Researcher: The target is a PAS domain S-box protein from Bacteroidota, with the sequence: MNRYQEIEIAVDKTEVERLKAVHSFLEIDFEKRKEFQDIVDLAARLCNKPVALITLLDENENWIKVRSGVNHQVMPRRTSFCQYAINQDEMTIIPDTVQDHRFDDNDLVHQDPNVRFYAGAPLALGSGLKLGTLCLFDVTPGNLDEIQKSTLTVLARQVVFLMELELSRQLLEKQMQDIKAKNESLIKIAYIQSHNIRQPLTSIMALVNLIKDGYQEVNEEWIHMISEATNTLDQRIHEIVKESLAEKDIKALRFNKMVEEIEDYAILLLDRNGNVENWNKGAEILKGYKAHEIIGKNFSVFYTHPDLVNKVPESLIQQAVMSGVAKNEGWRLRKDGSRFWGSILITAIHNDSGEVIGFTKVTRLLANDNSDTGL

The starting minibinder is: MGFLERFQYRQKLITFMVKDLVGLTIKIYDDDPNNKEAILLVLDFLKSRIEQFLEDTDYILFKN

Structure prediction before any mutation:
Amino acid sequence: MNRYQEIEIAVDKTEVERLKAVHSFLEIDFEKRKEFQDIVDLAARLCNKPVALITLLDENENWIKVRSGVNHQVMPRRTSFCQYAINQDEMTIIPDTVQDHRFDDNDLVHQDPNVRFYAGAPLALGSGLKLGTLCLFDVTPGNLDEIQKSTLTVLARQVVFLMELELSRQLLEKQMQDIKAKNESLIKIAYIQSHNIRQPLTSIMALVNLIKDGYQEVNEEWIHMISEATNTLDQRIHEIVKESLAEKDIKALRFNKMVEEIEDYAILLLDRNGNVENWNKGAEILKGYKAHEIIGKNFSVFYTHPDLVNKVPESLIQQAVMSGVAKNEGWRLRKDGSRFWGSILITAIHNDSGEVIGFTKVTRLLANDNSDTGL
Amino acid sequence: MGFLERFQYRQKLITFMVKDLVGLTIKIYDDDPNNKEAILLVLDFLKSRIEQFLEDTDYILFKN
Repeated sequence: MNRYQEIEIAVDKTEVERLKAVHSFLEIDFEKRKEFQDIVDLAARLCNKPVALITLLDENENWIKVRSGVNHQVMPRRTSFCQYAINQDEMTIIPDTVQDHRFDDNDLVHQDPNVRFYAGAPLALGSGLKLGTLCLFDVTPGNLDEIQKSTLTVLARQVVFLMELELSRQLLEKQMQDIKAKNESLIKIAYIQSHNIRQPLTSIMALVNLIKDGYQEVNEEWIHMISEATNTLDQRIHEIVKESLAEKDIKALRFNKMVEEIEDYAILLLDRNGNVENWNKGAEILKGYKAHEIIGKNFSVFYTHPDLVNKVPESLIQQAVMSGVAKNEGWRLRKDGSRFWGSILITAIHNDSGEVIGFTKVTRLLANDNSDTGL
Repeated sequence: MGFLERFQYRQKLITFMVKDLVGLTIKIYDDDPNNKEAILLVLDFLKSRIEQFLEDTDYILFKN
């Protein structure tokens, strides 16, 4: 493969990834979500331009998903301004298309609608893939001032956030159907989280209503109030994250406490070498060691001399390593030297890389014909 | 992505949207405190976006 083929393959692969992302967002019903139209109308109004569009650039078409200021006449896809805007992170501004050599042969410039001004802010995902544009058109030359550039940039981010929010809503609705059948506690947690941010959100709406209804003017005092309400919202999100982490820690603690209090089974952890790391109440009752007496010692201390000679402990560990589990039934020793007949299950514990990092061992006393009462 | 992770991400998205729009409102005010029409247009959108988010949240949790 020569250098030109490698470059063409790399460009082709990058465009394939971009198109895949575009296709996932083309499934959104932009007409169902009126906020997309609101963003386009807002862009046109605040930037004082007669036409604004949300476009998604496909392989052969430039899809005009939302529009303001034109009827449903579509731009020819082959002469899209969008293709220049998606090649950079920064906004593309063309103050006068007839002064720009890139458009000497462009039908949108030289024929109806006679486009003279273009501005396009890319719709960029966090990955850097650019799906299309929020763009402005005019038939007269012009420019954008710094506030208008900031407006278009913010509104382009709003389009991307709104697209992501809509996809997330669809997936959550599907997941909720499964959760309703299986896990009511997740629904309660989600409800509490939503409630925690509802108050600051409604406070922000109330502050907006004071302006809209004429009870308050936009001034430094009002700006302070809405800034504080916005800070409260932000703080509630941080608290939600913090509470989620604490709840996970509490669940792990509860599980460990439950295992510690189980009396019917001897449950313990072993490191990679078979040394005892954890010791529950059932292990103390059955085997006779207190935790401080046994932690750090090798589990071979529980085996009879014949089984040690036959390397039974080593064999069980090796079987657990190879097969994930090892089962055994046989004599084991208590601290006082007495024997009991036990059922043993050793399970290998793996890290995320698939390496064995230790074992669990579960032992249950069996009532069998081989019981040893003083021998 | 699990349900609670995705639901929490929704909460982050609305927070980012609100911060952006409040920030834009302040920027417009600082540039020209008398530009009340532009400020009101941004605030109308901010209110509408919050209302829709809360309605969608109720649908996800209670009406699905």

Modeller: Every structure and every judgement about binding here comes from computation, not from experimental measurement.

Researcher: How does a candidate with the binder mutations I14F and I60E fare?

Modeller: It is predicted to be neutral, so the starting design remains the incumbent. Binder Phe14 settles against target Leu201, which isoleucine only grazed, while Glu60 largely gives up the packing on target Arg169 and Leu172. The gain and loss may cancel.

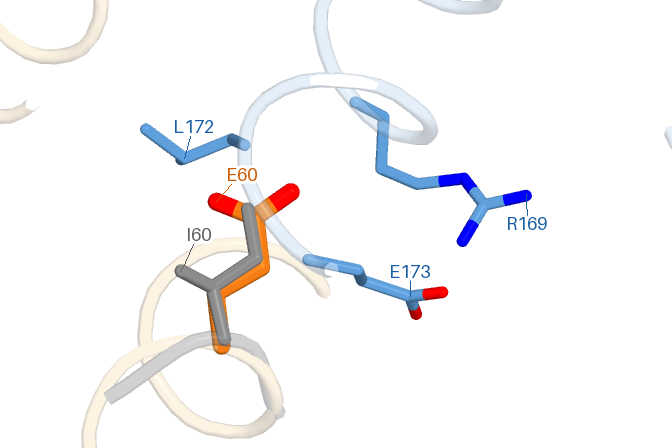
I60E is shown with the old side chain gray, the new one orange, and target Arg169, Leu172 and Glu173 blue. In every panel, a dashed line is a polar contact in that particular model; the text counts only contacts that most of the models share.

Researcher: What about V18Y with Y29Q?

Modeller: That pair is predicted to be strongly deleterious. In the incumbent, Val18 rests on target Leu233, and Tyr29 covers target Val218, Asn219 and Ile223. The candidate cannot be placed reliably, so crowding at 18 and lost aromatic packing at 29 are only possibilities.

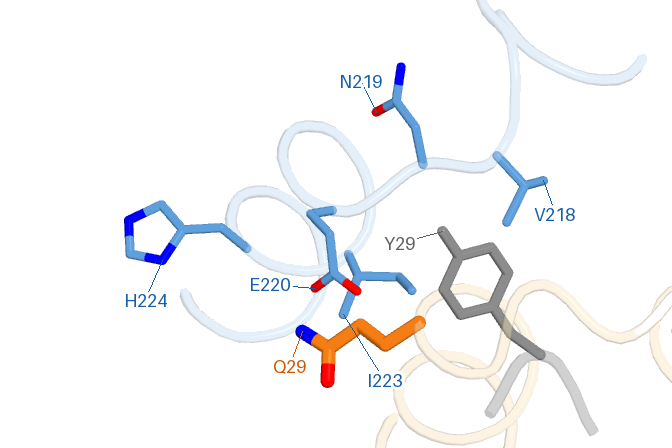
Y29Q is overlaid on the incumbent's pose near target Val218, Asn219 and Ile223.

Researcher: And K47E with I60F?

Modeller: The predicted effect is neutral, and neither is kept. Binder Glu47 turns a like-charge pairing with target Lys212 into a salt bridge, and Phe60 adds target Glu173 to its neighbours. Packing lost elsewhere, including binder Glu51 on target Met205, may offset this.

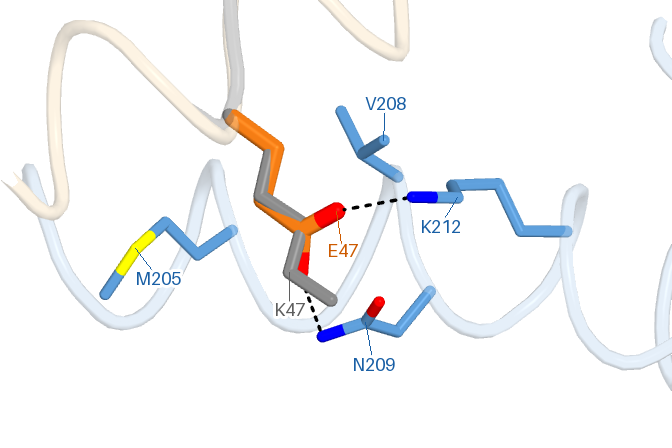
K47E appears with target Met205, Asn209 and Lys212.

Researcher: What do Q8M, F45R and L46D do?

Modeller: They are predicted to be severely deleterious, leaving no dependable binding arrangement. The incumbent's Gln8 hydrogen-bonds to target Ser244, its Phe45 lies against target Ile39 and Leu42, and its Leu46 skims target Ile204 and Val208. Placing charges near nonpolar groups could be costly, but no mutation is isolated.

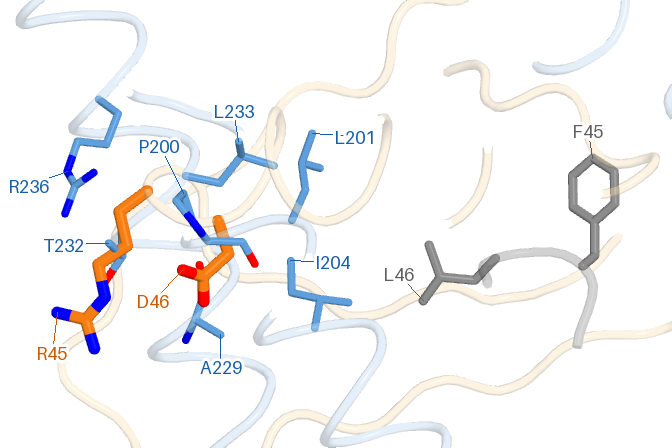
F45R and L46D are overlaid on the incumbent's pose, with target Leu201, Ile204, Leu233 and Arg236 drawn.

Researcher: How about T15L, I26E and L43Y?

Modeller: This candidate is predicted to be beneficial and becomes the incumbent. Binder Leu15 keeps target Leu233 and Ile237 and adds Asp234, and it plausibly suits that largely nonpolar patch better than threonine. Binder Tyr43 retains target Val208 and Trp222 while trading Ile211 for Ile226, and Glu26 loosens its contact with target Ile223. The credit belongs to the set.

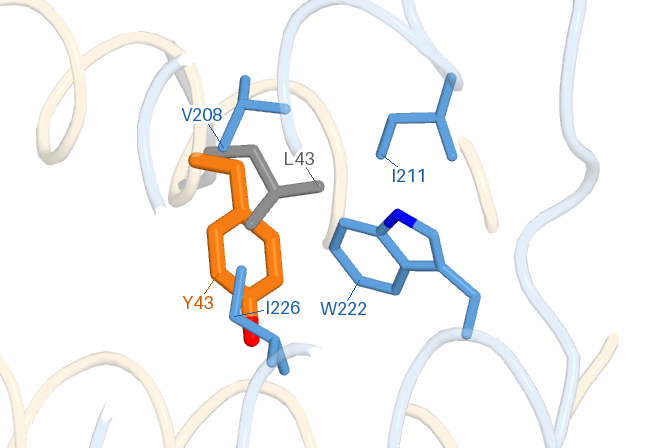
L43Y is shown among target Val208, Ile211, Trp222 and Ile226.

Researcher: What happens with E51D and L54M?

Modeller: They are predicted to be neutral and are dropped. Binder Asp51 still meets target Met205, and Met54 reaches beyond target Arg198 to Leu201 and Met205. The wider contact brings no evident advantage.

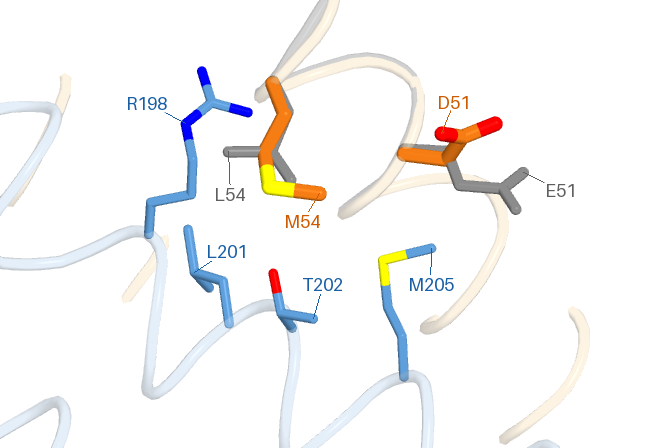
L54M and E51D appear beside target Arg198, Leu201 and Met205.

Researcher: And M17K, E51K and F62I?

Modeller: The prediction is strongly deleterious. Binder Lys17 stays against target Gln158 and Phe161, hydrogen-bonding to the former, but its charge may be poorly accommodated where methionine sat. Binder Lys51 also withdraws from target Met205, and Ile62 loses the aromatic contact with target Tyr191, so the cost may be shared.

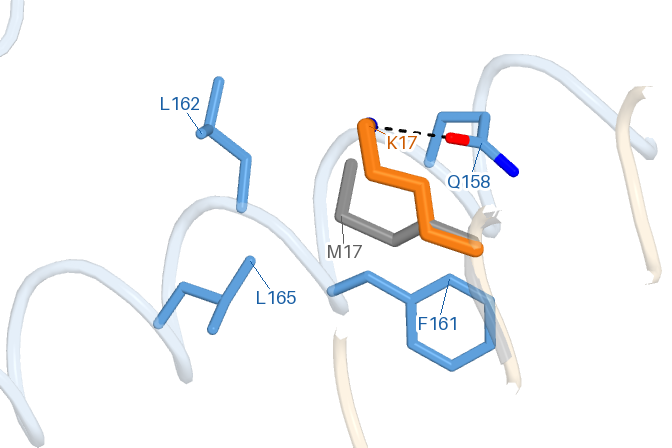
M17K is drawn with target Gln158, Phe161, Leu162 and Leu165.

Researcher: What about Y43L with K47I?

Modeller: This is predicted to be neutral, so Tyr43 and Lys47 stay. Binder Leu43 regains target Ile211 in place of Ile226. Binder Ile47 sheds both the hydrogen bond to target Asn209 and the like charge near Lys212. Tyrosine at 43 therefore seems dispensable, at least alongside Ile47.

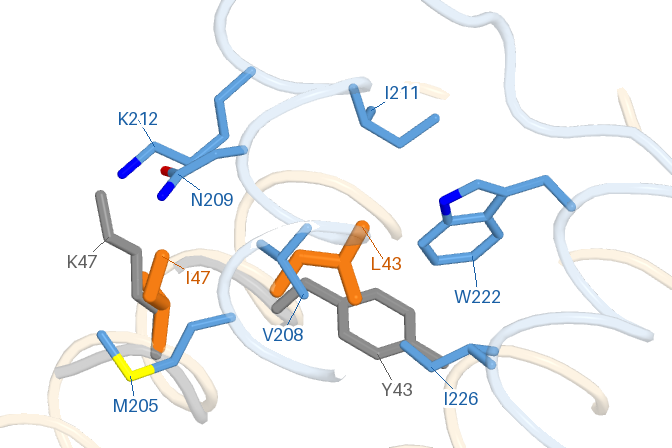
K47I and Y43L are shown with target Val208, Asn209, Ile211, Lys212 and Trp222.

Researcher: How do L21W and E37K fare?

Modeller: Together they are predicted to be highly deleterious. Binder Trp21 adds target Leu42 and Leu155 and a hydrogen bond to its existing neighbour Gln158, while Lys37 forfeits the salt bridge to target Arg45. The charge reversal or the tryptophan's bulk may outweigh the added contacts.

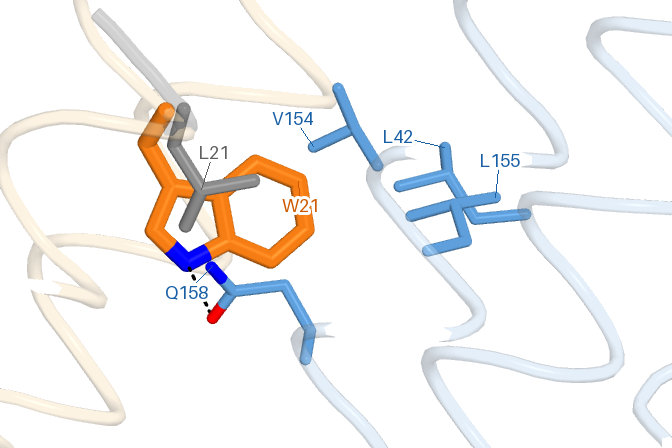
L21W appears among target Leu42, Val154, Leu155 and Gln158.

Researcher: And D20L with L24H?

Modeller: A strongly deleterious effect is predicted, with no trustworthy placement on the target. The incumbent's Asp20 pairs with target Arg157, and its Leu24 sits on target Ser150, Thr151 and Val154. Leucine cannot form that salt bridge, and histidine may fit the adjacent surface poorly.

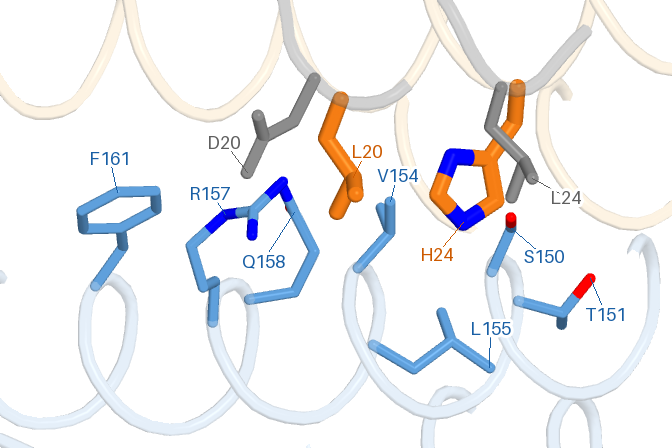
D20L and L24H are overlaid on the incumbent's pose near target Thr151, Val154 and Arg157.

Researcher: What do R10Y and F45Y do?

Modeller: They are predicted to be beneficial, and both pass into the new incumbent. Binder Arg10 rested only on target Leu165, whereas Tyr10 also spans Ser168, Arg169 and Leu172. The ring may offer broader packing while removing a positive charge near target Arg169. Binder Tyr45 keeps phenylalanine's target partners Glu35, Asp38, Ile39 and Leu42. The contacts change more at 10, but the contributions cannot be separated.

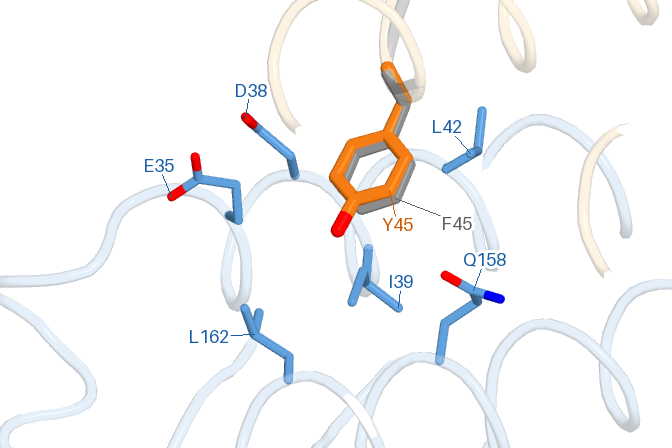
F45Y is drawn beside target Glu35, Asp38, Ile39 and Leu42.

Researcher: How about L15Y and L41M?

Modeller: The pair is predicted to be neutral, leaving the incumbent in place. Binder Tyr15 preserves leucine's packing and hydrogen-bonds to target Asp234, but binder Lys19 loses its salt bridge to that residue, perhaps an even exchange. Binder Met41 adds target Leu42 and Leu46 without a net benefit.

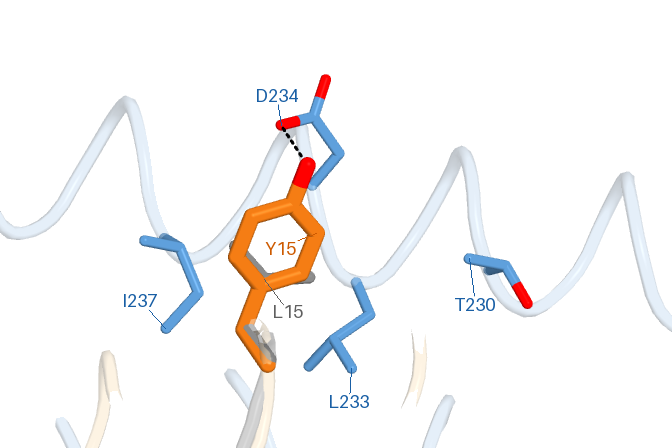
L15Y is shown with target Thr230, Leu233, Asp234 and Ile237.

Researcher: And F7T with Q11V?

Modeller: That candidate is predicted to be deleterious. Binder Thr7 keeps target Ala190 but no longer reaches Leu172. Binder Val11 keeps target Ile197 and gains Ile237, yet loses the hydrogen bond to Gln193. Either the missing ring or the missing polar group could matter.

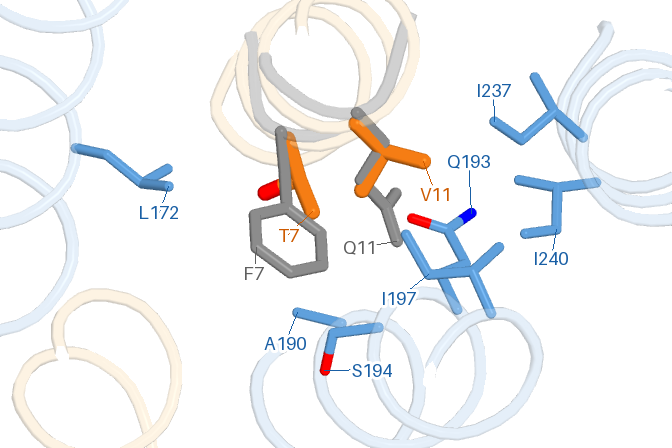
Q11V and F7T appear with target Leu172, Ala190, Gln193 and Ile197.

Researcher: What happens with L15I, I50Q and L54E?

Modeller: They are predicted to be strongly deleterious. Binder Gln50 hydrogen-bonds to target Thr202 but abandons Ile204 and Met205, plausibly a poor trade on a hydrophobic patch. Binder Glu54 stays on target Arg198 without forming a salt bridge, and Ile15 swaps target Asp234 for Ile197. Any of these may contribute.

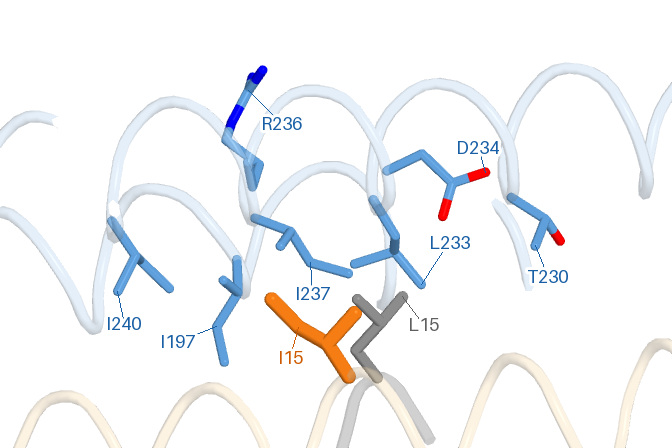
L15I is drawn among target Ile197, Leu233, Asp234 and Ile237.

Researcher: What about L13R, K27L and L54W?

Modeller: This combination is predicted to be severely deleterious. Binder Arg13 gains a salt bridge to target Glu164 but leaves Phe161, and binder Tyr9 loses its hold on that glutamate. The new ion pair may thus displace more useful interactions. Binder Leu27 remains peripheral, while Trp54 spreads onto target Leu201, Thr202 and Met205, where its bulk might also carry a cost.

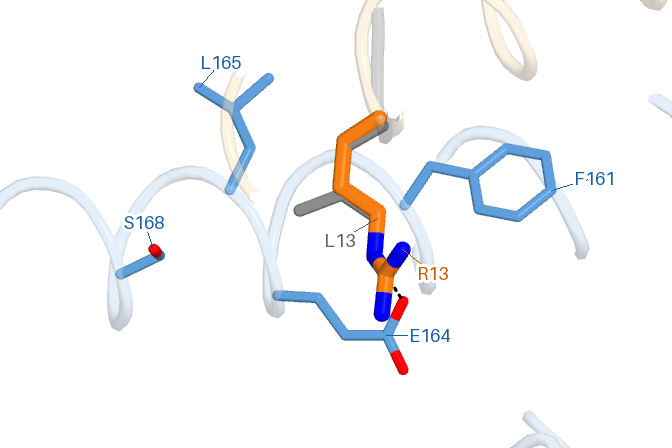
L13R is shown beside target Phe161, Glu164 and Leu165.

Researcher: How do E26S and F53M fare?

Modeller: The predicted effect is deleterious. Binder Phe53 bridges target Leu165, Ile197 and Leu201, whereas Met53 retains only Leu165. Binder position 26 makes just glancing contact either way, so losing the ring is the likelier cause, though it is not tested alone.

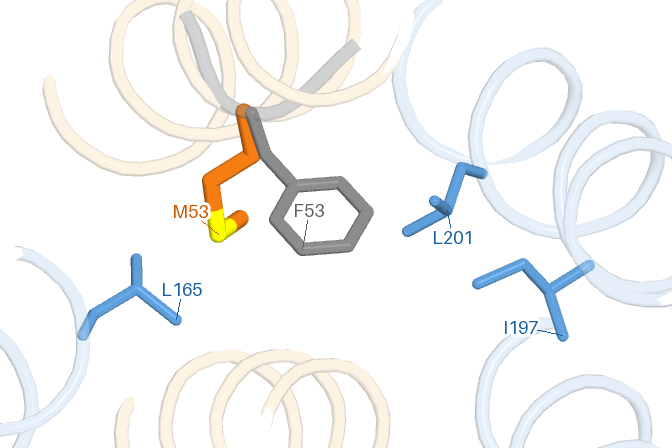
F53M appears with target Leu165, Ile197 and Leu201.

Researcher: And Q11N with R49H?

Modeller: They are predicted to be neutral and are not adopted. Binder Asn11 keeps target Ile197 but loses the bond to Gln193. Binder His49 keeps target Glu35, loses Leu162 and relieves the like charge near Arg33. The Gln193 bond seems expendable here, which hints that losing binder Phe7 mattered in the F7T and Q11V candidate.

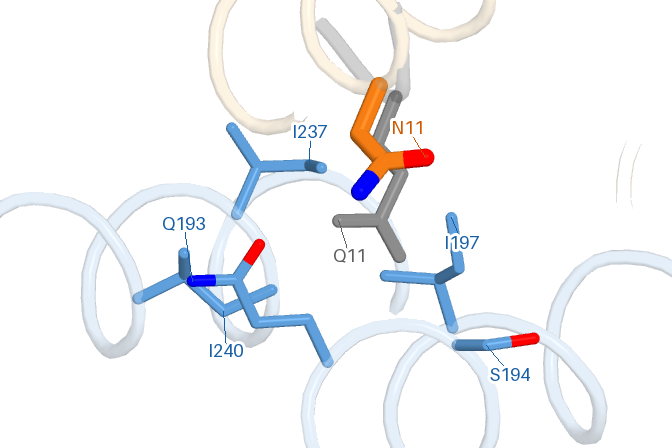
Q11N is drawn near target Gln193, Ser194 and Ile197.

Researcher: Which design is best overall?

Modeller: The incumbent carrying R10Y, T15L, I26E, L43Y and F45Y, which together are predicted to be strongly beneficial relative to the start, with a confidently modelled interface. Its sequence is: MGFLERFQYYQKLILFMVKDLVGLTEKIYDDDPNNKEAILLVYDYLKSRIEQFLEDTDYILFKN

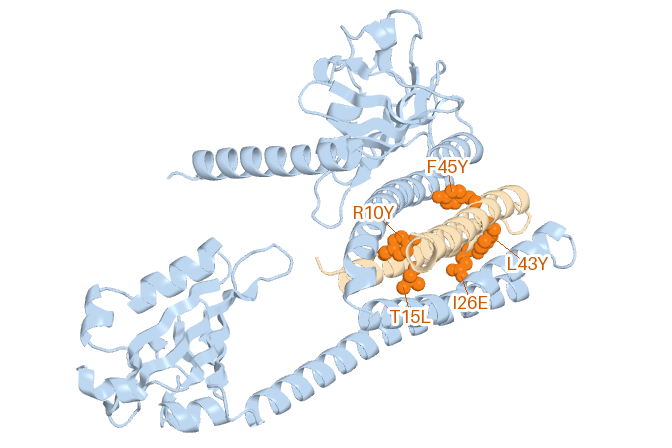
The final complex shows the target pale blue, the binder pale orange, and side chains that differ from the start as orange spheres.

Researcher: What does this target want from a binder?

Modeller: The predictions favor hydrophobic and aromatic side chains along both binder helices. On the first, Phe7 and Tyr10 cover target Leu172, Leu13 and Met17 meet target Phe161, and leucine or tyrosine at 15 lies on target Leu233 and Ile237. On the second, they favor an aromatic ring at 45 against target Ile39 and Leu42, tyrosine or leucine at 43 against target Trp222, and Ile50 and Phe53 around target Leu201.

They also favor keeping complementary charges, such as binder Asp20 opposite target Arg157, while binder positions 47, 49 and 60 appear tolerant. They argue against charges at binder positions 13, 17, 45 and 46, a polar residue at 50, and losing the rings at 7 and 53, although each warning is inferred from mutations made in combination. An extra contact or salt bridge often brings no predicted gain when existing interactions are lost alongside it.